Target, small ribosomal subunit protein eS24 from Hadesarchaea archaeon: MEIRVVERKENPLVGREEIRFEVLHPGEATPSRQAVRSQLASLLGAEEDLLVILRLRTHQGSSTTLGLAHLYRSPEILSKFAPKHLLQRGVKKEEGEKKEEKKEGGEKGGEG

Starting antibody Fv: VH: EVQLVESGPSLVKPSQTLSLTCSVTGDSITSVSWNWIRKFPGNKLEFMGYISFRGHTKYKPSLKSRISITRDTSKNQYFLQLNSVTAEDTATYYCARRLRSNFYFSLAMEYWGQGTSVTVSS VL: DIQMTQTTSSLSASLGDGITISCRASQDIPNFLNWYQQKPDGTVKLLIYYANKLLSGVPSRFSGSGSGTDYSLTISNLEQEDIATYFCQQVQGYSRTFGGGTKLEIK

The two are predicted to dock like this:
Amino acid sequence: MEIRVVERKENPLVGREEIRFEVLHPGEATPSRQAVRSQLASLLGAEEDLLVILRLRTHQGSSTTLGLAHLYRSPEILSKFAPKHLLQRGVKKEEGEKKEEKKEGGEKGGEG
Amino acid sequence: EVQLVESGPSLVKPSQTLSLTCSVTGDSITSVSWNWIRKFPGNKLEFMGYISFRGHTKYKPSLKSRISITRDTSKNQYFLQLNSVTAEDTATYYCARRLRSNFYFSLAMEYWGQGTSVTVSS
Amino acid sequence: DIQMTQTTSSLSASLGDGITISCRASQDIPNFLNWYQQKPDGTVKLLIYYANKLLSGVPSRFSGSGSGTDYSLTISNLEQEDIATYFCQQVQGYSRTFGGGTKLEIK
Repeated sequence: MEIRVVERKENPLVGREEIRFEVLHPGEATPSRQAVRSQLASLLGAEEDLLVILRLRTHQGSSTTLGLAHLYRSPEILSKFAPKHLLQRGVKKEEGEKKEEKKEGGEKGGEG
Repeated sequence: EVQLVESGPSLVKPSQTLSLTCSVTGDSITSVSWNWIRKFPGNKLEFMGYISFRGHTKYKPSLKSRISITRDTSKNQYFLQLNSVTAEDTATYYCARRLRSNFYFSLAMEYWGQGTSVTVSS
Repeated sequence: DIQMTQTTSSLSASLGDGITISCRASQDIPNFLNWYQQKPDGTVKLLIYYANKLLSGVPSRFSGSGSGTDYSLTISNLEQEDIATYFCQQVQGYSRTFGGGTKLEIK
């Protein structure tokens, strides 16, 4: 898969960057939320845990997924402003990665 | 002032598990991310992995099958386990804290411990 | 993995001189590069992050430059305390590899 950053907008009042991006995955299934988060963090030179994927939307029959992410300046700001259900506390599945997210409240559940 | 101190055995036998502790004072280990780095004989540095402020870990791929980084937030300590060691794991091991900066794109390591020397030998 | 090359392993210079230490990446690393100083006693200090950002408390005679695959650390007006080994490190992705180091001696 390939990620393209479409727009980056800093929100200085909150201390976060708001990122619109595209995931190009021709001939592949829609990538997982965790795979997208890891690759986007690498592209941005950012710490993965300060990056929150808010939305991933793939149109039916499309090889392109549209995404919205927030990148926070610090753990304190992340804790204060990020949607709590996306910050799910718990045991990580692999080396500490948590299981599937929830979708109630207008966003797909936590991250995985 | 932030201080990091590595502790553990200075000698480990081949095939055993190396276990090290980083004790942190002057900051909370939940405040930022915390790293393990090692320096081989010949002065080559290697990033080994980190544990994030949320307790999530990332490892250098070549080490992933034998490395584990954990923490104890009540003791303000984090740990390295390296399984199945060989003589090639002989190195000075450092713990280090990520730079606390408002600049999003910095993953630099600002504070380092003094290092602890580990020899893997029969 | 992104490989980092410091082709000069050792430099010798006089007090008051300026020197430049080079670091090359095997692929583009858009300024995701740090510089560290390791003193002979083993103490490690961060000097430069994000290719050209000087850490607070580091003397202004240190500076970083470069982009893409080619980066440099410049030390002007060398002082005795600058005797050390200097390492670059890329932080693009999770491999976070270091260069091989450049040892600076004052003659």

The site centres on a target stretch from Ser42 to Leu50, which includes the acidic run Glu47, Glu48 and Asp49. Beside it lie strand residues such as Arg8 and Glu17, and a patch around Arg73, Pro75 and Leu78. At the start, CDR-H2 gathers around Asp49, CDR-H3 reaches Glu47 and Glu17, and the light chain covers Ser42 to Gly45.

Numbering is sequential along each chain. Antibody residues carry VH or VL, and unlabelled residues belong to the target. All structures and effects are computational: a prediction, not an assay, decides each outcome. Every variant is compared with the parent sequence, the best design so far.

Following VH Y59V/R98H/R100H/Y104N, predicted binding is essentially unaltered. VH His98 hydrogen bonds to Glu47 in place of the arginine's salt bridge, VH His100 drops the salt bridge to Glu76, and VH Asn104 only grazes Glu17 and Leu71, where tyrosine packed. VH 59 has no steady contact either way, and VL Phe32 gains Leu43. Neither salt bridge seems indispensable.

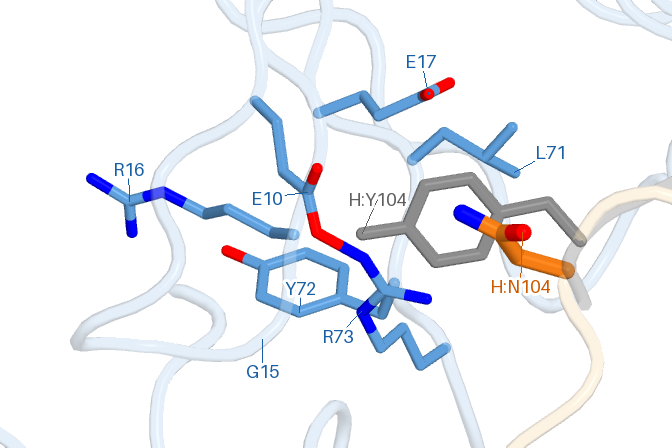
VH Y104N near Glu17, Leu71 and Arg73, with the old side chain gray, the new one orange and target residues blue. The close-ups each come from a single predicted structure, whose polar contacts are dashed; a bond that most other predictions lack is treated as absent in the text.

There is reason to expect that VH F53D makes binding much weaker. The phenylalanine in CDR-H2 lies against Glu47, Asp49, Leu50, Pro75 and Leu78, and with aspartate the complex has no reliable placement. The edit removes a hydrophobic ring and puts a negative charge beside two carboxylates, both probably costly.

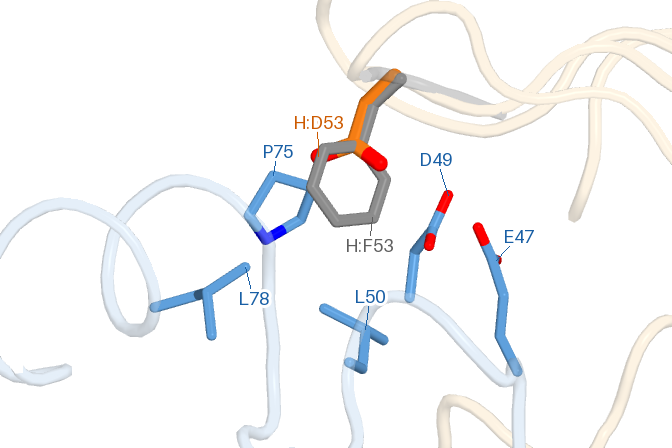
VH F53D laid onto the parent's pose, with Glu47, Asp49, Leu50, Pro75 and Leu78.

Predicted affinity after VH S52G stands below that of the parent sequence. Serine packs against Asp49 and hydrogen bonds to it, while glycine hardly reaches it. The antibody shifts and VH Arg54 makes new backbone-mediated bonds with Asp49, which apparently do not replace the hydroxyl.

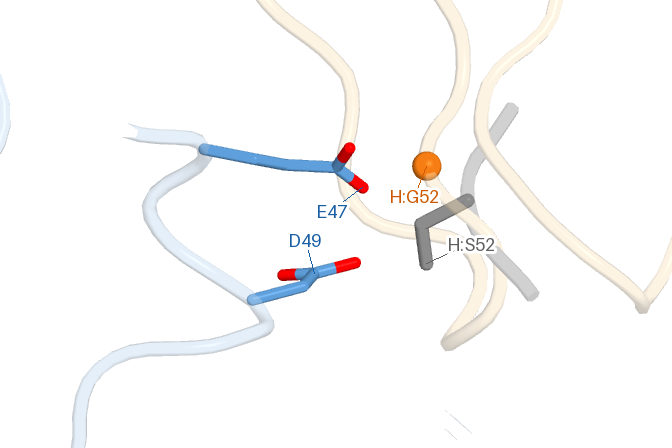
VH S52G beside Glu47 and Asp49.

Following VH S52G/Y59W/S101G with VL F32M, modelled binding is reduced. The serine's bond to Asp49 is again missing, and VH His56 stops packing there, although the shifted pose adds backbone bonds to Asp49 and a bond from VH Lys58 to Ser38. VL Met32 still covers Leu44 and Gly45, and VH 59 and 101 remain peripheral. S52G, harmful alone, could account for the drop.

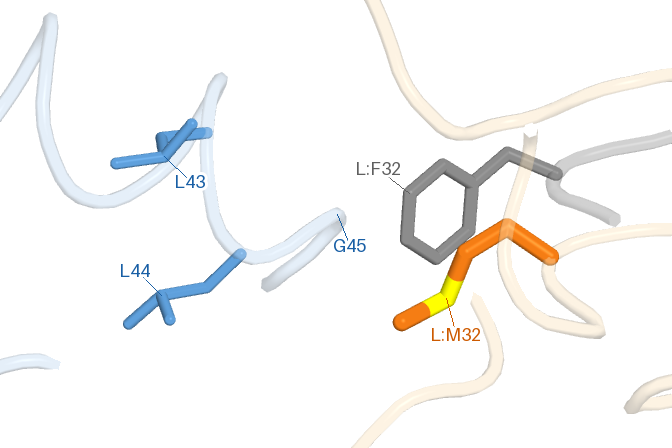
VL F32M beside Leu43, Leu44 and Gly45.

VH F105T is expected to make binding neither stronger nor weaker. The CDR-H3 phenylalanine only brushes Gly45 and Leu71, and threonine is just as loosely engaged with its surroundings. The ring appears to contribute little.

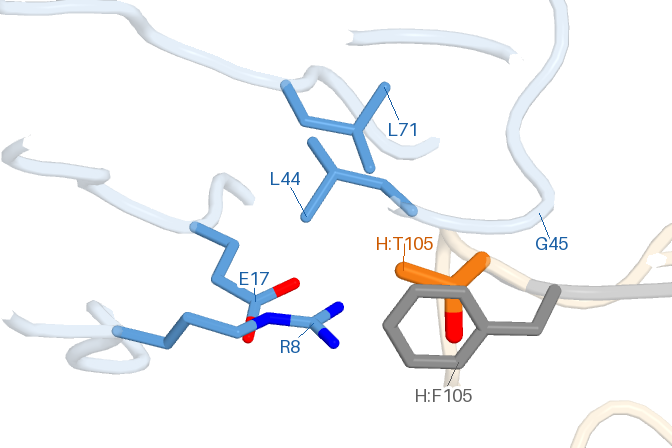
VH F105T among Arg8, Glu17, Leu44, Gly45 and Leu71.

Computed affinity after VH F53W/G55E/Y104L/S106D stands far below the parent's, with no dependable pose. VH 55 and 106 had no steady contacts, whereas VH 53 and 104 both packed against the target. Tryptophan may overfill the space by Leu50 and Pro75, and the added acids may repel the site, but these effects cannot be separated.

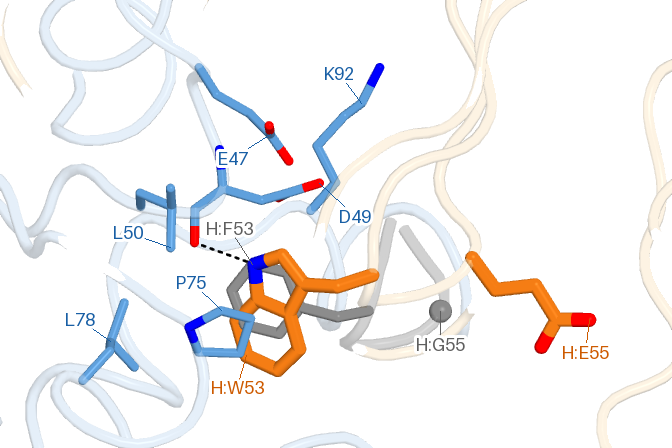
VH F53W/G55E with Glu47, Asp49, Leu50, Pro75, Leu78 and Lys92.

Following VH S52K/F53S/G55Q with VL F32Q, predicted binding is sharply reduced, and the antibody finds no convincing position. The edits remove the hydroxyl at Asp49, the ring at Leu50 and Pro75, and the ring over Leu44. A lysine near the acidic run does not rescue the combination.

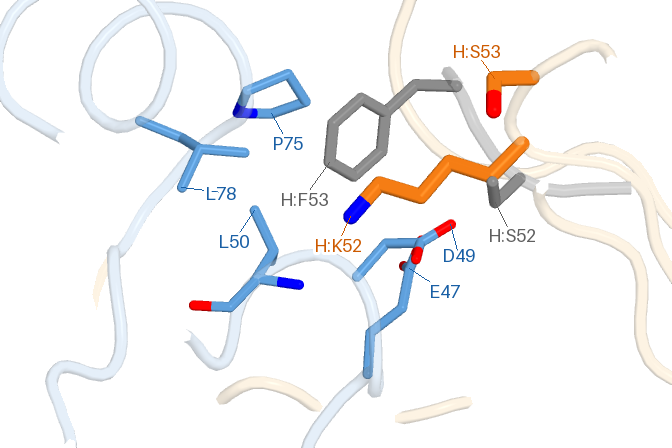
VH S52K/F53S laid onto the parent's pose, with Glu47, Asp49, Leu50, Pro75 and Leu78.

There is reason to expect that VH Y104P leaves binding about the same. The pose moves, and proline keeps none of the tyrosine's packing on Glu17 and Leu71. That packing seems dispensable in this parent.

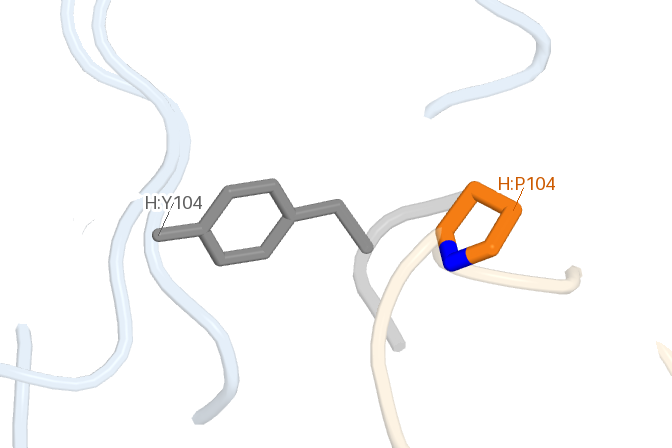
VH Y104P, with the old binder laid onto the new pose and no target residue near enough to draw.

Predicted affinity after VH F105S stands above that of the parent sequence. In a shifted pose, serine hydrogen bonds to the backbone of Leu44, replacing a ring that scarcely met the target. Threonine also has a hydroxyl but brought no gain, so serine's smaller size may be what lets it settle here. This variant becomes the parent.

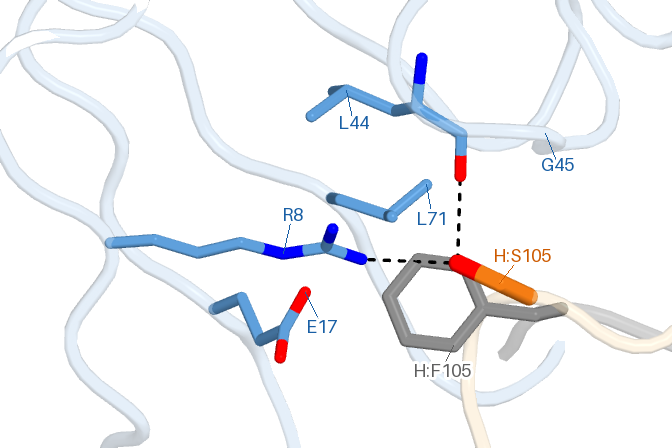
VH F105S among Arg8, Glu17, Leu44, Gly45 and Leu71.

Following VH F53D/L107I with VL G93N/Y94W, modelled binding is greatly reduced, and no trustworthy pose remains. VH Leu107 had packed along Gly45 to Glu47, and neither VL position had a steady contact. F53D alone caused a similar collapse, so little can be learned about the other edits.

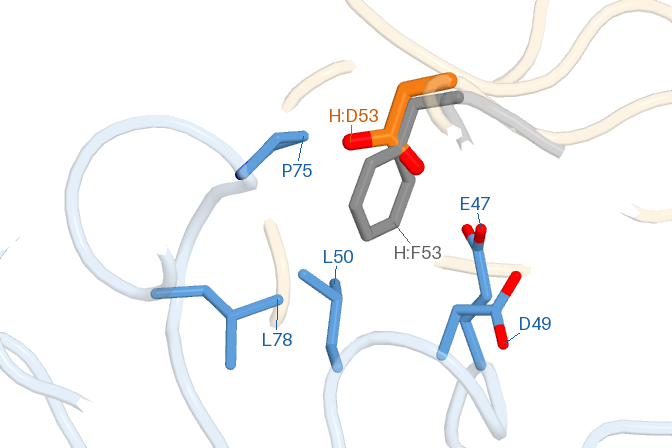
VH F53D laid onto the parent's pose, with Glu47, Asp49, Leu50, Pro75 and Leu78.

VH S106T is expected to make binding weaker. Serine skims Gly45, whereas threonine packs on Leu50, but the pose shifts and VH Tyr104 leaves Glu17 and Leu71. Since that packing was dispensable earlier, the cost may lie in how the branched side chain reseats CDR-H3.

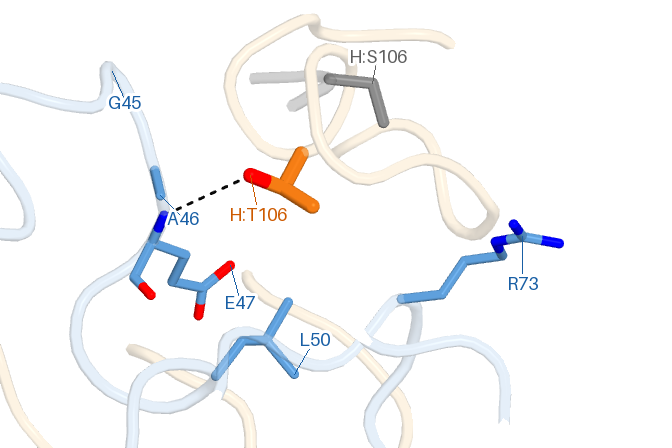
VH S106T, with the old binder laid onto the new pose, near Gly45, Glu47, Leu50 and Arg73.

Computed affinity after VL G93K stands below the parent's. Glycine has no steady contact, and lysine only grazes Ser42 and Glu111. The contacts do not explain the loss, though CDR-L3 may need glycine's backbone freedom.

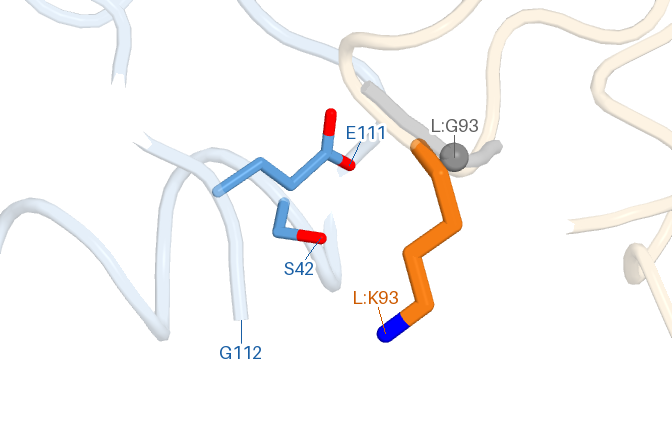
VL G93K near Ser42, Glu111 and Gly112.

Following VH R100Y/S101G/N102G with VL F32L, predicted binding is enhanced. VH Arg100 has no steady partner in this parent, while tyrosine hydrogen bonds to Glu47 and packs on Ser74 and Pro75. The backbone of VH Gly101 bonds to Arg73, which VH 102 still only brushes, and VL Leu32 keeps Leu44 and Gly45 but releases Leu43.

The pose shifts, bringing VH Phe103 onto Asn11 and Pro12 and VH Tyr50 onto Glu47. In exchange, VH Tyr104 loses Leu71, VH Leu107 loses Glu47, and VL Gln92 loses a bond to Ser42. The glycines may help the loop lay its aromatics down, but no edit is isolated. All four are carried forward.

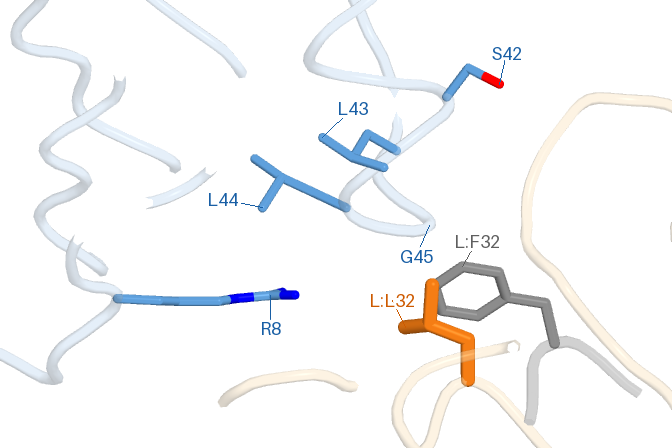
VL F32L near Arg8, Ser42, Leu43, Leu44 and Gly45.

There is reason to expect that VH Y50K makes binding neither stronger nor weaker. Tyrosine packs on Glu47, and lysine hardly meets it, forming no salt bridge. New packing of VH Arg98 on Glu47 and VH Tyr100 on Leu50 may offset this and a lost bond from VL Gln92 to Leu43.

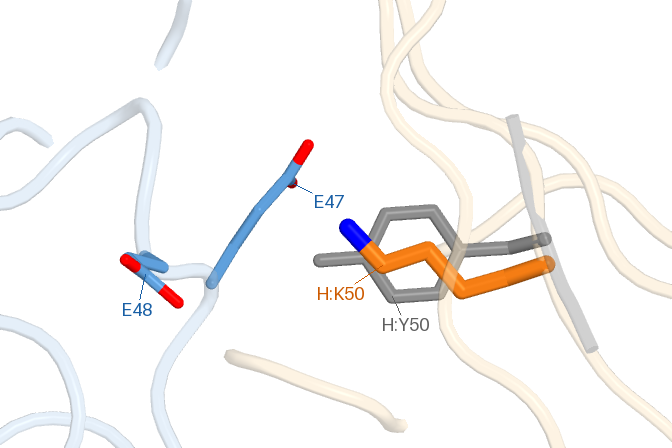
VH Y50K beside Glu47 and Glu48.

Predicted affinity after VH R98F stands above that of the parent sequence. The salt bridge to Glu47 gives way to ring packing on the same residue. VH Tyr100 also packs there now, as VH Tyr50 and VH Phe53 withdraw from it and VH Ser106 leaves Ala46. VH Val32 gains Pro75, and VH Tyr104 bonds to the backbone of Arg8. With Glu47 still offered hydrogen bonds by VH Ser33 and VH Tyr100, a close fit may be worth more than charge pairing. This variant becomes the parent.

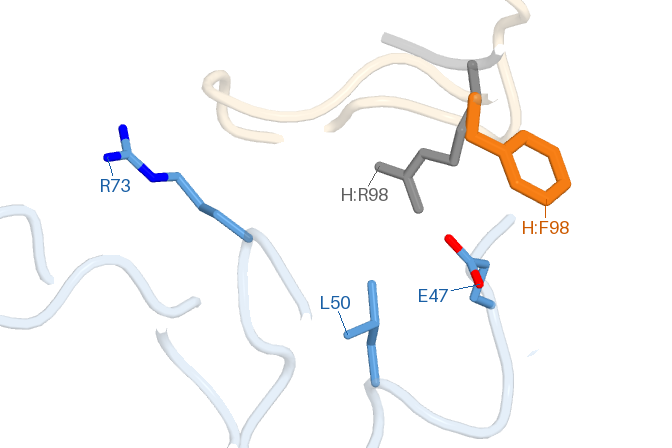
VH R98F with Glu47, Leu50 and Arg73.

Following VH F98T/G102L/Y104P with VL L32F, modelled binding is much reduced. VH Thr98 barely reaches Glu47, and VH Pro104 gives up the tyrosine's packing on Arg8, Glu10 and Glu17 and its bonds to Arg8 and Glu17. Contacts at VH 102 and VL 32 are unchanged. VH Tyr50 and VH Phe53 return to Glu47, but packing at Pro75, Glu48 and Asn11 thins. Y104P was tolerated earlier and may cost more now that the tyrosine is better engaged, though any of the edits could contribute.

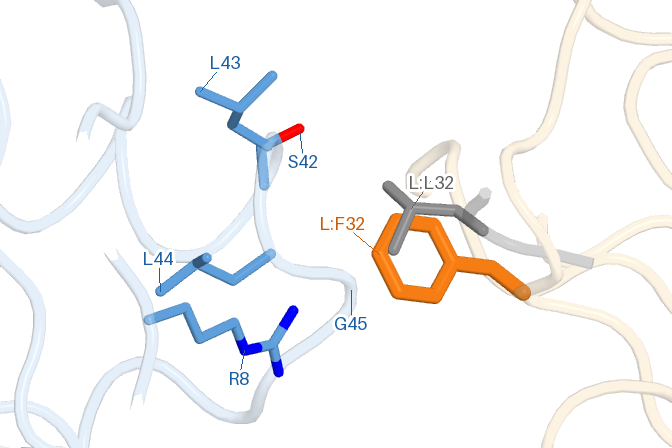
VL L32F near Arg8, Ser42, Leu43, Leu44 and Gly45.

VH Y104F is expected to leave binding about level. Phenylalanine loses the bond to the Arg8 backbone but keeps the packing on Arg8, Glu10 and Glu17 and its own backbone bond to Glu17. The hydroxyl appears optional, and the parent is retained.

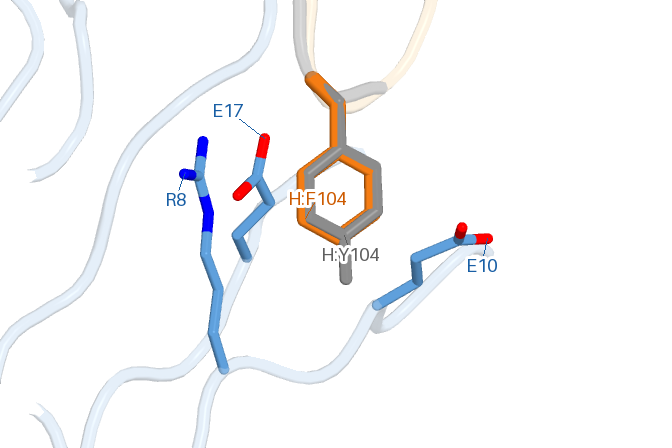
VH Y104F, with the old binder laid onto the new pose, beside Arg8, Glu10 and Glu17.

The best design overall carries VH R98F/R100Y/S101G/N102G/F105S and VL F32L, and is predicted to bind far better than the start, with a confidently modelled interface: VH: EVQLVESGPSLVKPSQTLSLTCSVTGDSITSVSWNWIRKFPGNKLEFMGYISFRGHTKYKPSLKSRISITRDTSKNQYFLQLNSVTAEDTATYYCARFLYGGFYSSLAMEYWGQGTSVTVSS VL: DIQMTQTTSSLSASLGDGITISCRASQDIPNLLNWYQQKPDGTVKLLIYYANKLLSGVPSRFSGSGSGTDYSLTISNLEQEDIATYFCQQVQGYSRTFGGGTKLEIK

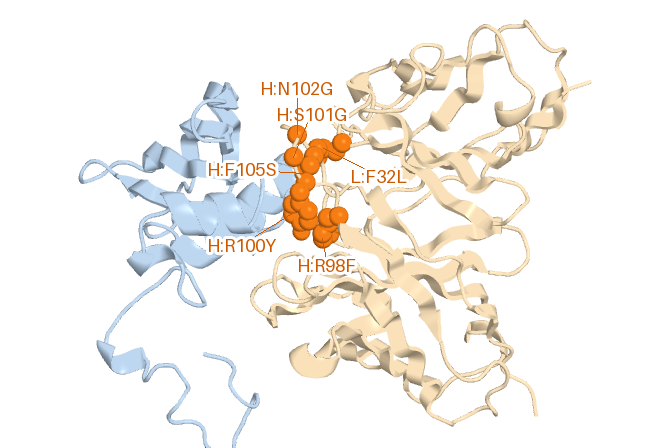
The final complex, with the target pale blue, the binder pale orange and side chains that differ from the start as orange spheres.

The predictions favor an intact CDR-H2: phenylalanine at VH 53 against Leu50, Pro75 and Leu78, serine at VH 52 and histidine at VH 56 bonding to Asp49, and lysine at VH 58 paired with Glu48. In CDR-H3 they favor aromatics, with VH Phe98 and VH Tyr100 around Glu47, VH Phe103 across Glu10 to Glu17, and tyrosine or phenylalanine at VH 104 against Arg8 and Glu17. VH Leu107 and a hydrophobic residue at VL 32 cover the stretch around Gly45.

Small residues suit the positions in between: glycine at VH 101 and 102, as part of a combined change, serine at VH 105 and 106, and glycine at VL 93. The changes to avoid are an acid at VH 53, loss of the VH 52 hydroxyl, and added bulk at VH 106 or VL 93. Although the site is acidic, extra positive charge brings no predicted gain in these variants, and packing supported by well-placed hydrogen bonds serves it better.